# Reshaping a minibinder for a GNAT acetyltransferase

The target, a GNAT family acetyltransferase from Pseudomonadota: MPPLTIRSLRPDDSAQLIEIYRHESVLAYTAQVPHRSESFWRDFYVTRDPDAVELVAEVQGRAIGHLGLIQNRNPRRKHVASFGLAVHPDFQGQGAGGGLIAEMLNMTDNWLNILRVELSVSVDNARAIALYQRYGFQSEHETRFDLFTGGRFVNTLHMARFHPNWADLVPGQPI

The starting design, a 73-residue minibinder: GSSFFFFFFGGDSEEDAKSFAKRLAKLVRLKRGEFKNEEDMKEFIRDFLREVALENPEFASRVFDLVLEELSS

Predicted structure:
Amino acid sequence: MPPLTIRSLRPDDSAQLIEIYRHESVLAYTAQVPHRSESFWRDFYVTRDPDAVELVAEVQGRAIGHLGLIQNRNPRRKHVASFGLAVHPDFQGQGAGGGLIAEMLNMTDNWLNILRVELSVSVDNARAIALYQRYGFQSEHETRFDLFTGGRFVNTLHMARFHPNWADLVPGQPI
Amino acid sequence: GSSFFFFFFGGDSEEDAKSFAKRLAKLVRLKRGEFKNEEDMKEFIRDFLREVALENPEFASRVFDLVLEELSS
């Protein structure tokens, strides 16, 4: 694959975001992102949470992957963040998802004071689960019939990753 | 990532509704010249919120009201 760049979202990415999120194979595993979301993504740069981290994976000037990370707004959970990740179907399995996650984790570990990064993922999404495990996410529980996608009710796996220095913050608790 | 709300809103609290409403009102102001009348503007807002309303109709309704309040101030 040509060289991959991870960067912040720009206003002119809207056309490529629309292209990524119109694919049903992306939507099948991206919980509750609406179908026919073209107007949503067209205006996303204006309507986005300014405190969210919005990352784009770029190849030869084309945005082909997107990651959005939001820190929890509950005062007692500000050390927790969650994220969504999507990669254009033609570019999956080629390192874009990993690059996005690596940059997100650089930010959460070193700049955003996040102890816990969490996600949920369809149990059927073996590729995504394997990717998350490679970046240190561990399974915590499975929620039955948590997502309806493609006419099927599927379970979701809930995973979390902790700051590499977490042990200094919560002494006496096992990993 | 399990919920549309956490990916885009951080949650469905009153604070999340207020935050999103301010951002949507900003978009509406930027597009003000494109609306024929107030009902056209309201329809734009409803259409923008259509998919949110499918997931959480109470949150979508609250955001709609808050956008109108924001635009009135």

The site included a helical stretch of the target around F40 to T47, the loop before it, and strands carrying E54, H66, F83 and E118. The starting design could not be placed on the target with any confidence. All structures and binding effects described here came from prediction, not from experiments.

## Step 1: F8L + F48Y + L54W

This variant was predicted to bind better and became the best design so far. The binder now had a defined position: L8, in its first helix, lay against the target's F40 and F44, while Y48, in the third, hydrogen-bonded to the target's T47. W54 made no lasting contact. Leucine suits an aromatic patch and tyrosine adds a hydroxyl, but no single change could be credited.

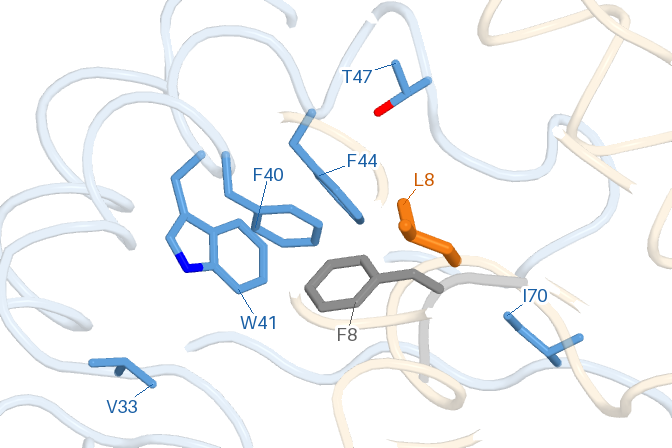
F8L near the target's F40, W41 and F44, with the old side chain gray, the new one orange and target residues blue. These views use one predicted model apiece and draw its polar contacts as dashes; only those that persist from model to model count as bonds in the text.

## Step 2: F7Y + R23L + L30S + R50K

These changes gave a far poorer predicted binder and were dropped. No reliable placement remained. In the second helix, R23 had hydrogen-bonded to the target's backbone at T47 and R48, which a leucine side chain cannot do, and L30 had covered the target's V46. F7 had touched the target's Y21 and W41, and R50 its R36. Any of the changes could have contributed.

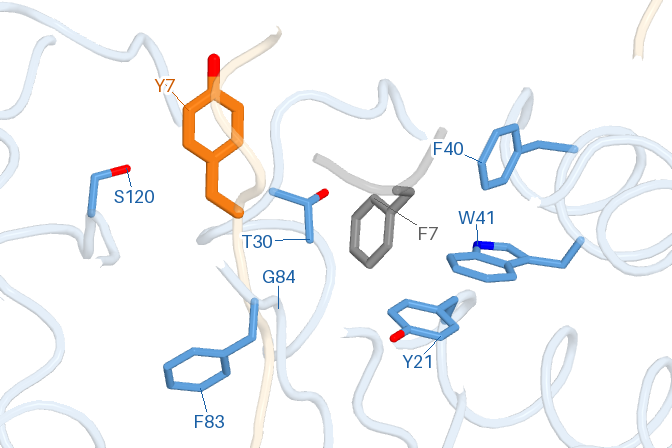
F7Y near the target's Y21, W41 and F83, with the variant laid onto the earlier design's pose.

## Step 3: F6Y + L30M + D47G + E51K

The result was expected to be a much weaker binder, again without a settled position, and was discarded. E51K put a positive charge where a salt bridge to the target's R36 had been, and glycine may have loosened the third helix. The binder's F6 and L30, both in contact with the target, were altered too, so the cause stayed uncertain.

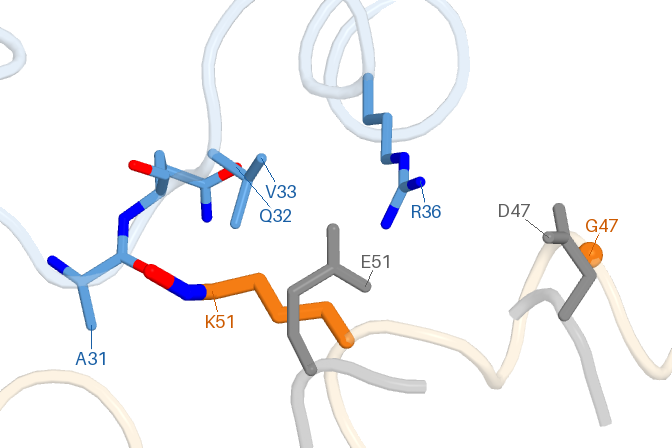
E51K and D47G near the target's Q32, V33 and R36.

## Step 4: G1S + F6H + D47E

Predicted binding stayed about the same, and the changes were not kept. The binder's first residue lost its backbone hydrogen bond to the target's F83, and H6 gave up F6's contact with the target's S82 to G84. Position 47 had no stable contact either way. The lost interactions were apparently dispensable or offset elsewhere.

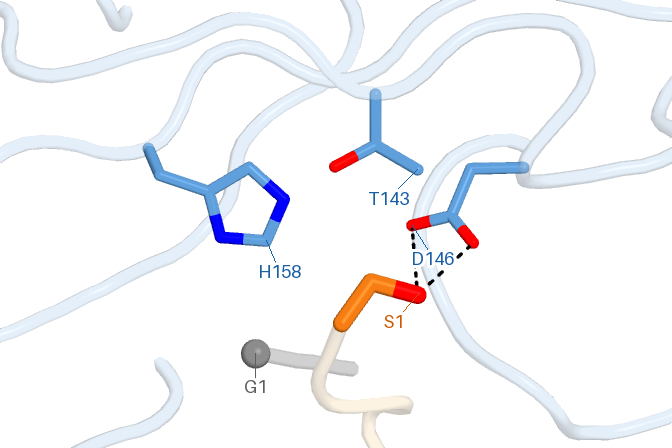
G1S near the target's T143, D146 and H158, with the old binder laid onto the new pose.

## Step 5: F7Y

Alone, F7Y was predicted to bind about as well as the best design so far, which stayed in place. The ring moved from the target's Y21 and W41 to its G68 and I70, with no hydrogen bond for the new hydroxyl. This change was therefore unlikely to explain step 2 by itself.

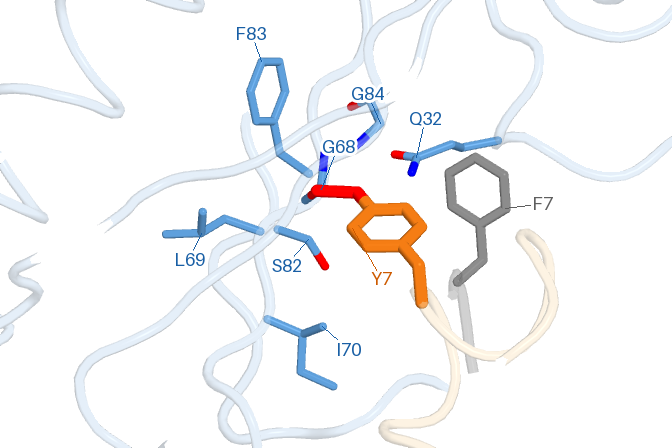
F7Y near the target's G68, I70 and F83, with the old binder laid onto the new pose.

## Step 6: F6Y + L8Y + L27M

This combination was predicted to bind far worse and was set aside. Its position on the target became uncertain. L8 had fitted against the target's F40 and F44, and L27 against its D43, V46 and T47. Bulkier or more flexible replacements may have spoiled those fits, although F6Y, also present in step 3, was another suspect.

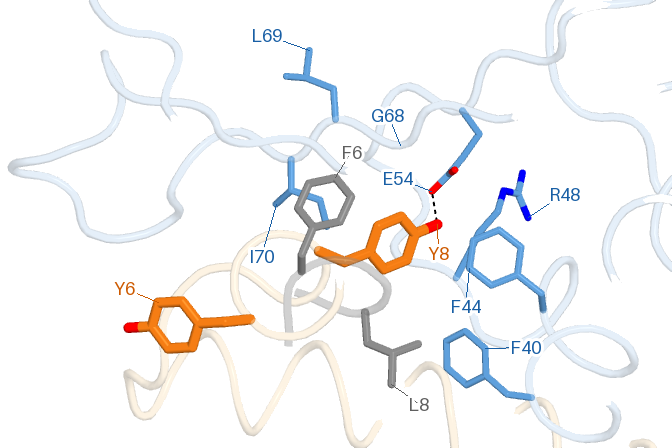
F6Y and L8Y near the target's F40, F44 and I70.

## Step 7: E15L

E15L left a roughly equal predicted binder and was not adopted. The glutamate, in the second helix, had no regular partner on the target, and leucine only grazed the target's R73. A hydrophobic group seemed to have little to gain at this edge.

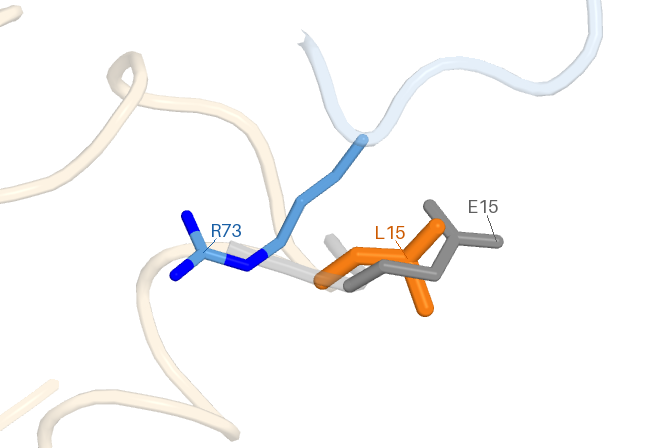
E15L beside the target's R73.

## Step 8: F6E

Expected binding strength hardly moved, so F6 stayed. Glutamate exchanged the ring's contact with the target's S82, F83 and G84 for a light brush with S82, while the binder's F7 picked up F83. As in step 4, the phenylalanine at position 6 looked unnecessary.

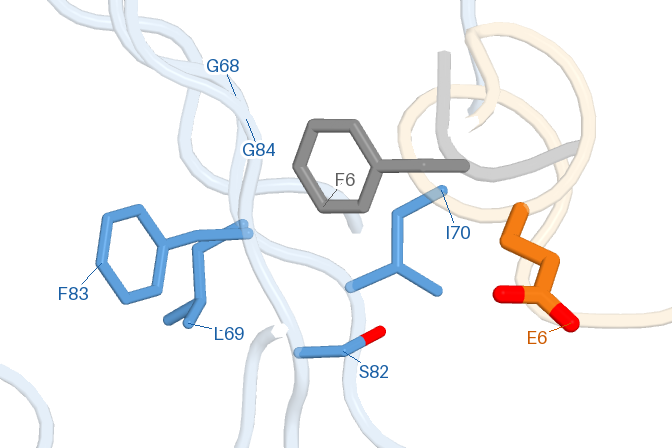
F6E near the target's S82, F83 and G84.

## Step 9: Y48H

The histidine variant was predicted to bind neither better nor worse and was not carried forward. It traded Y48's hydrogen bond to the target's T47 for bonds to the target's D43 and S39 backbone. Meanwhile, the binder's K31 lost its salt bridge to D43, and K26 and L30 left the target's V46. Gains and losses may have cancelled.

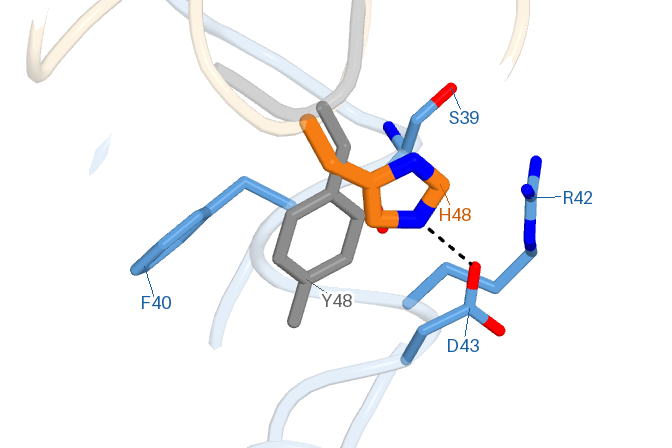
Y48H near the target's S39, F40 and D43, with the old binder laid onto the new pose.

## Step 10: S2A + F7D + L8Q + R50E

A far weaker binder was expected from this set, and it was rejected. No dependable binding position emerged. The likeliest cause was placing charged or polar groups at positions 7 and 8, which had rested on the target's aromatic Y21, W41, F40 and F44. Neither change was tested alone, however.

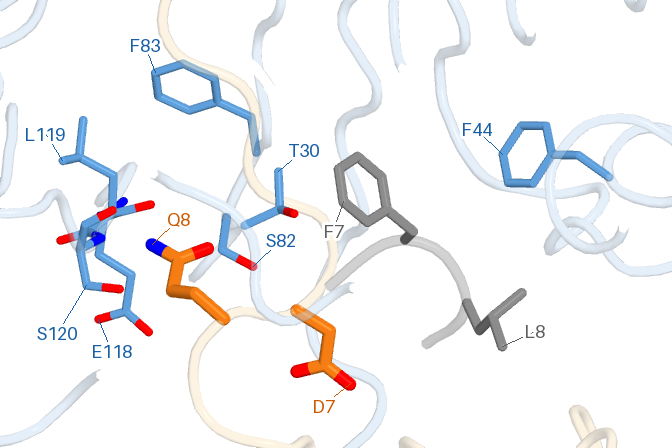
F7D and L8Q near the target's T30, F44 and F83, with the variant laid onto the earlier design's pose.

## Step 11: R23F

This single change made a much poorer predicted binder, so R23 was retained. Without it, the binder could no longer be placed reliably. Arginine had run along the target's T47 to D49 and donated hydrogen bonds to the backbone, despite the target's positive R73 nearby. Neither phenylalanine nor step 2's leucine can supply those side-chain bonds, which plausibly explained both results.

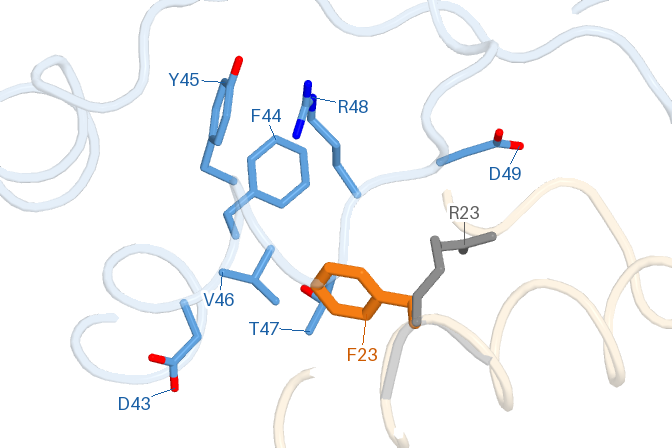
R23F near the target's T47, R48 and D49, with the variant laid onto the earlier design's pose.

## Step 12: G1A

G1A made no real difference to predicted binding and was left out. The backbone hydrogen bond to the target's F83 gave way to faint contact with its F83, G84 and S120. Here too, that bond seemed to matter little.

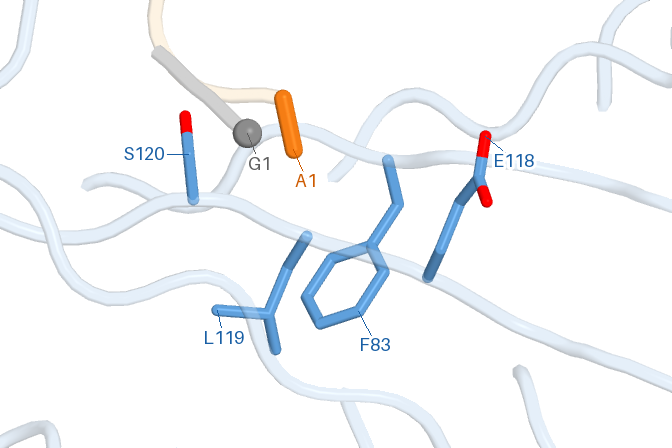
G1A near the target's F83, E118 and S120.

## Step 13: E51V

With valine here, the design was expected to be a stronger binder, and it became the best design so far. The salt bridge to the target's R36 disappeared, and V51 nestled against the target's Q32, S37 and F40. The binder's F7 also gained contact with the target's G68 and F83. A compact nonpolar fit was apparently worth more than the charge pair.

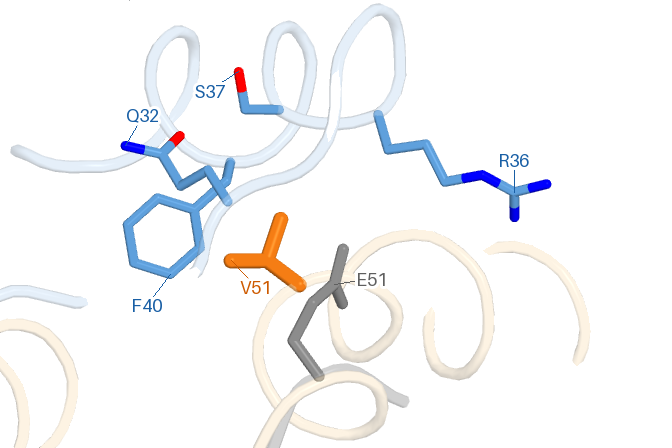
E51V near the target's Q32, R36, S37 and F40.

## Step 14: F7Y

On the design carrying V51, F7Y was predicted to bind better and was kept. F7 already sat by the target's H66, G68 and F83. Tyrosine held those contacts, added the target's L69 and I70, and hydrogen-bonded to its E54. That bond had been absent in step 5, suggesting that the hydroxyl helped only once the ring was suitably positioned.

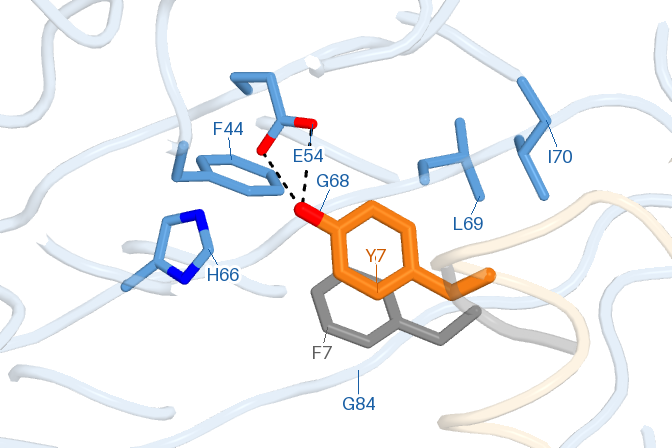
F7Y near the target's E54, H66, G68 and I70.

## Step 15: F6K

Lysine produced a better predicted binder and joined the best design so far. By now F6 only skimmed the target's I70 and S82, whereas K6 formed a salt bridge with its E118. A long, positive side chain probably used a partner that histidine and glutamate had not engaged in earlier designs.

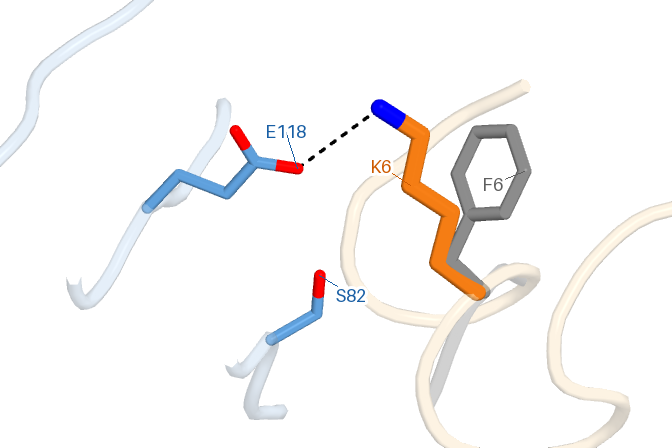
F6K beside the target's S82 and E118.

## Step 16: G1S + S13G + R50E + V52A

Together these were expected to make a stronger binder, and all were carried forward. R50 had faced the like charge of the target's R36, and E50 turned that into a salt bridge. The other changed positions had no lasting target contact before or after. Charge reversal was the natural explanation, though it was not isolated and had not rescued step 10.

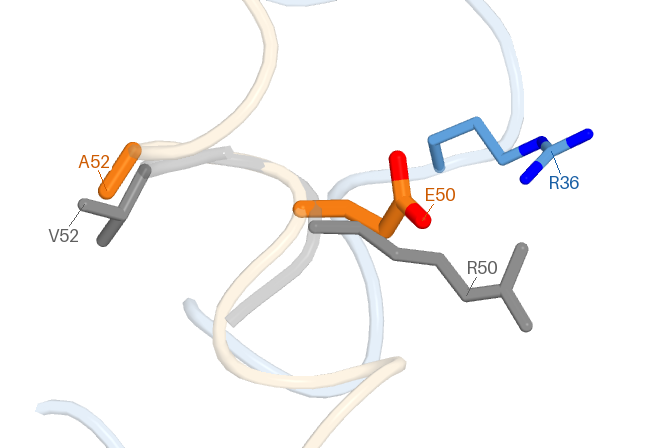
R50E and V52A near the target's R36.

## Step 17: E50D

Aspartate was predicted to bind much as glutamate did, so E50 remained. The shorter side chain kept the salt bridge to the target's R36, suggesting that charge mattered more than length.

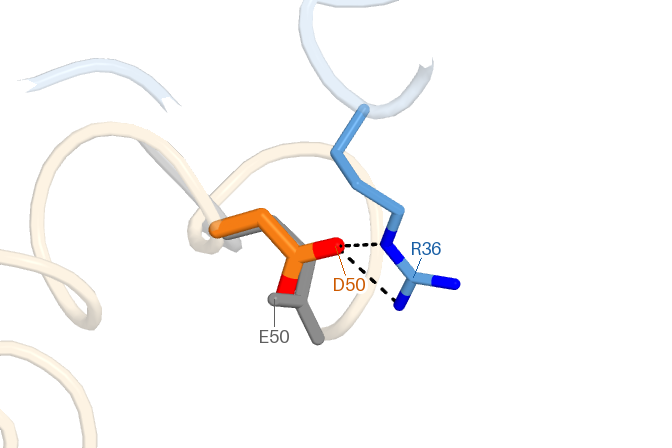
E50D beside the target's R36.

## What this target wants from a binder

The best design overall came from step 16: SSSFFKYLFGGDGEEDAKSFAKRLAKLVRLKRGEFKNEEDMKEFIRDYLEVAAWENPEFASRVFDLVLEELSS

It carried G1S + F6K + F7Y + F8L + S13G + F48Y + R50E + E51V + V52A + L54W and was predicted to bind far better than the start, with a confidently modelled interface.

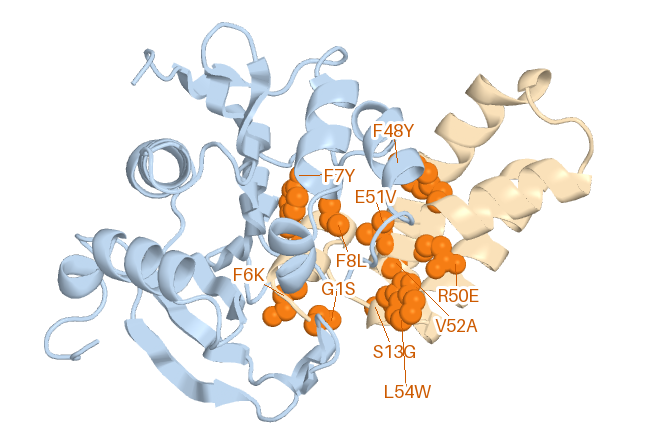
The final complex, with the target pale blue, the binder pale orange and side chains that differ from the start as orange spheres.

In the binder's first helix, the predictions favored a hydrophobic centre with matched polar groups. F4 lay against the target's Y21, Y29 and W41, and L8 against its F40 and F44. Position 7 favored a tyrosine able to reach the target's E54, and position 6 a lysine for its E118.

In the second helix, they favored keeping R23 for its hydrogen bonds to the target's backbone. Nearby, the binder's L27 and L30 covered the target's V46, and K31 paired with its D43. In the third, they favored a small nonpolar side chain at 51, and the best design had a hydrogen-bonding ring at 48 and an acid at 50 facing the target's R36.

The clearest thing to avoid was a hydrophobic replacement for R23. Aspartate at 7, glutamine or tyrosine at 8, tyrosine at 6 and lysine at 51 also appeared in much poorer predicted binders, but only alongside other changes, so those warnings are less certain.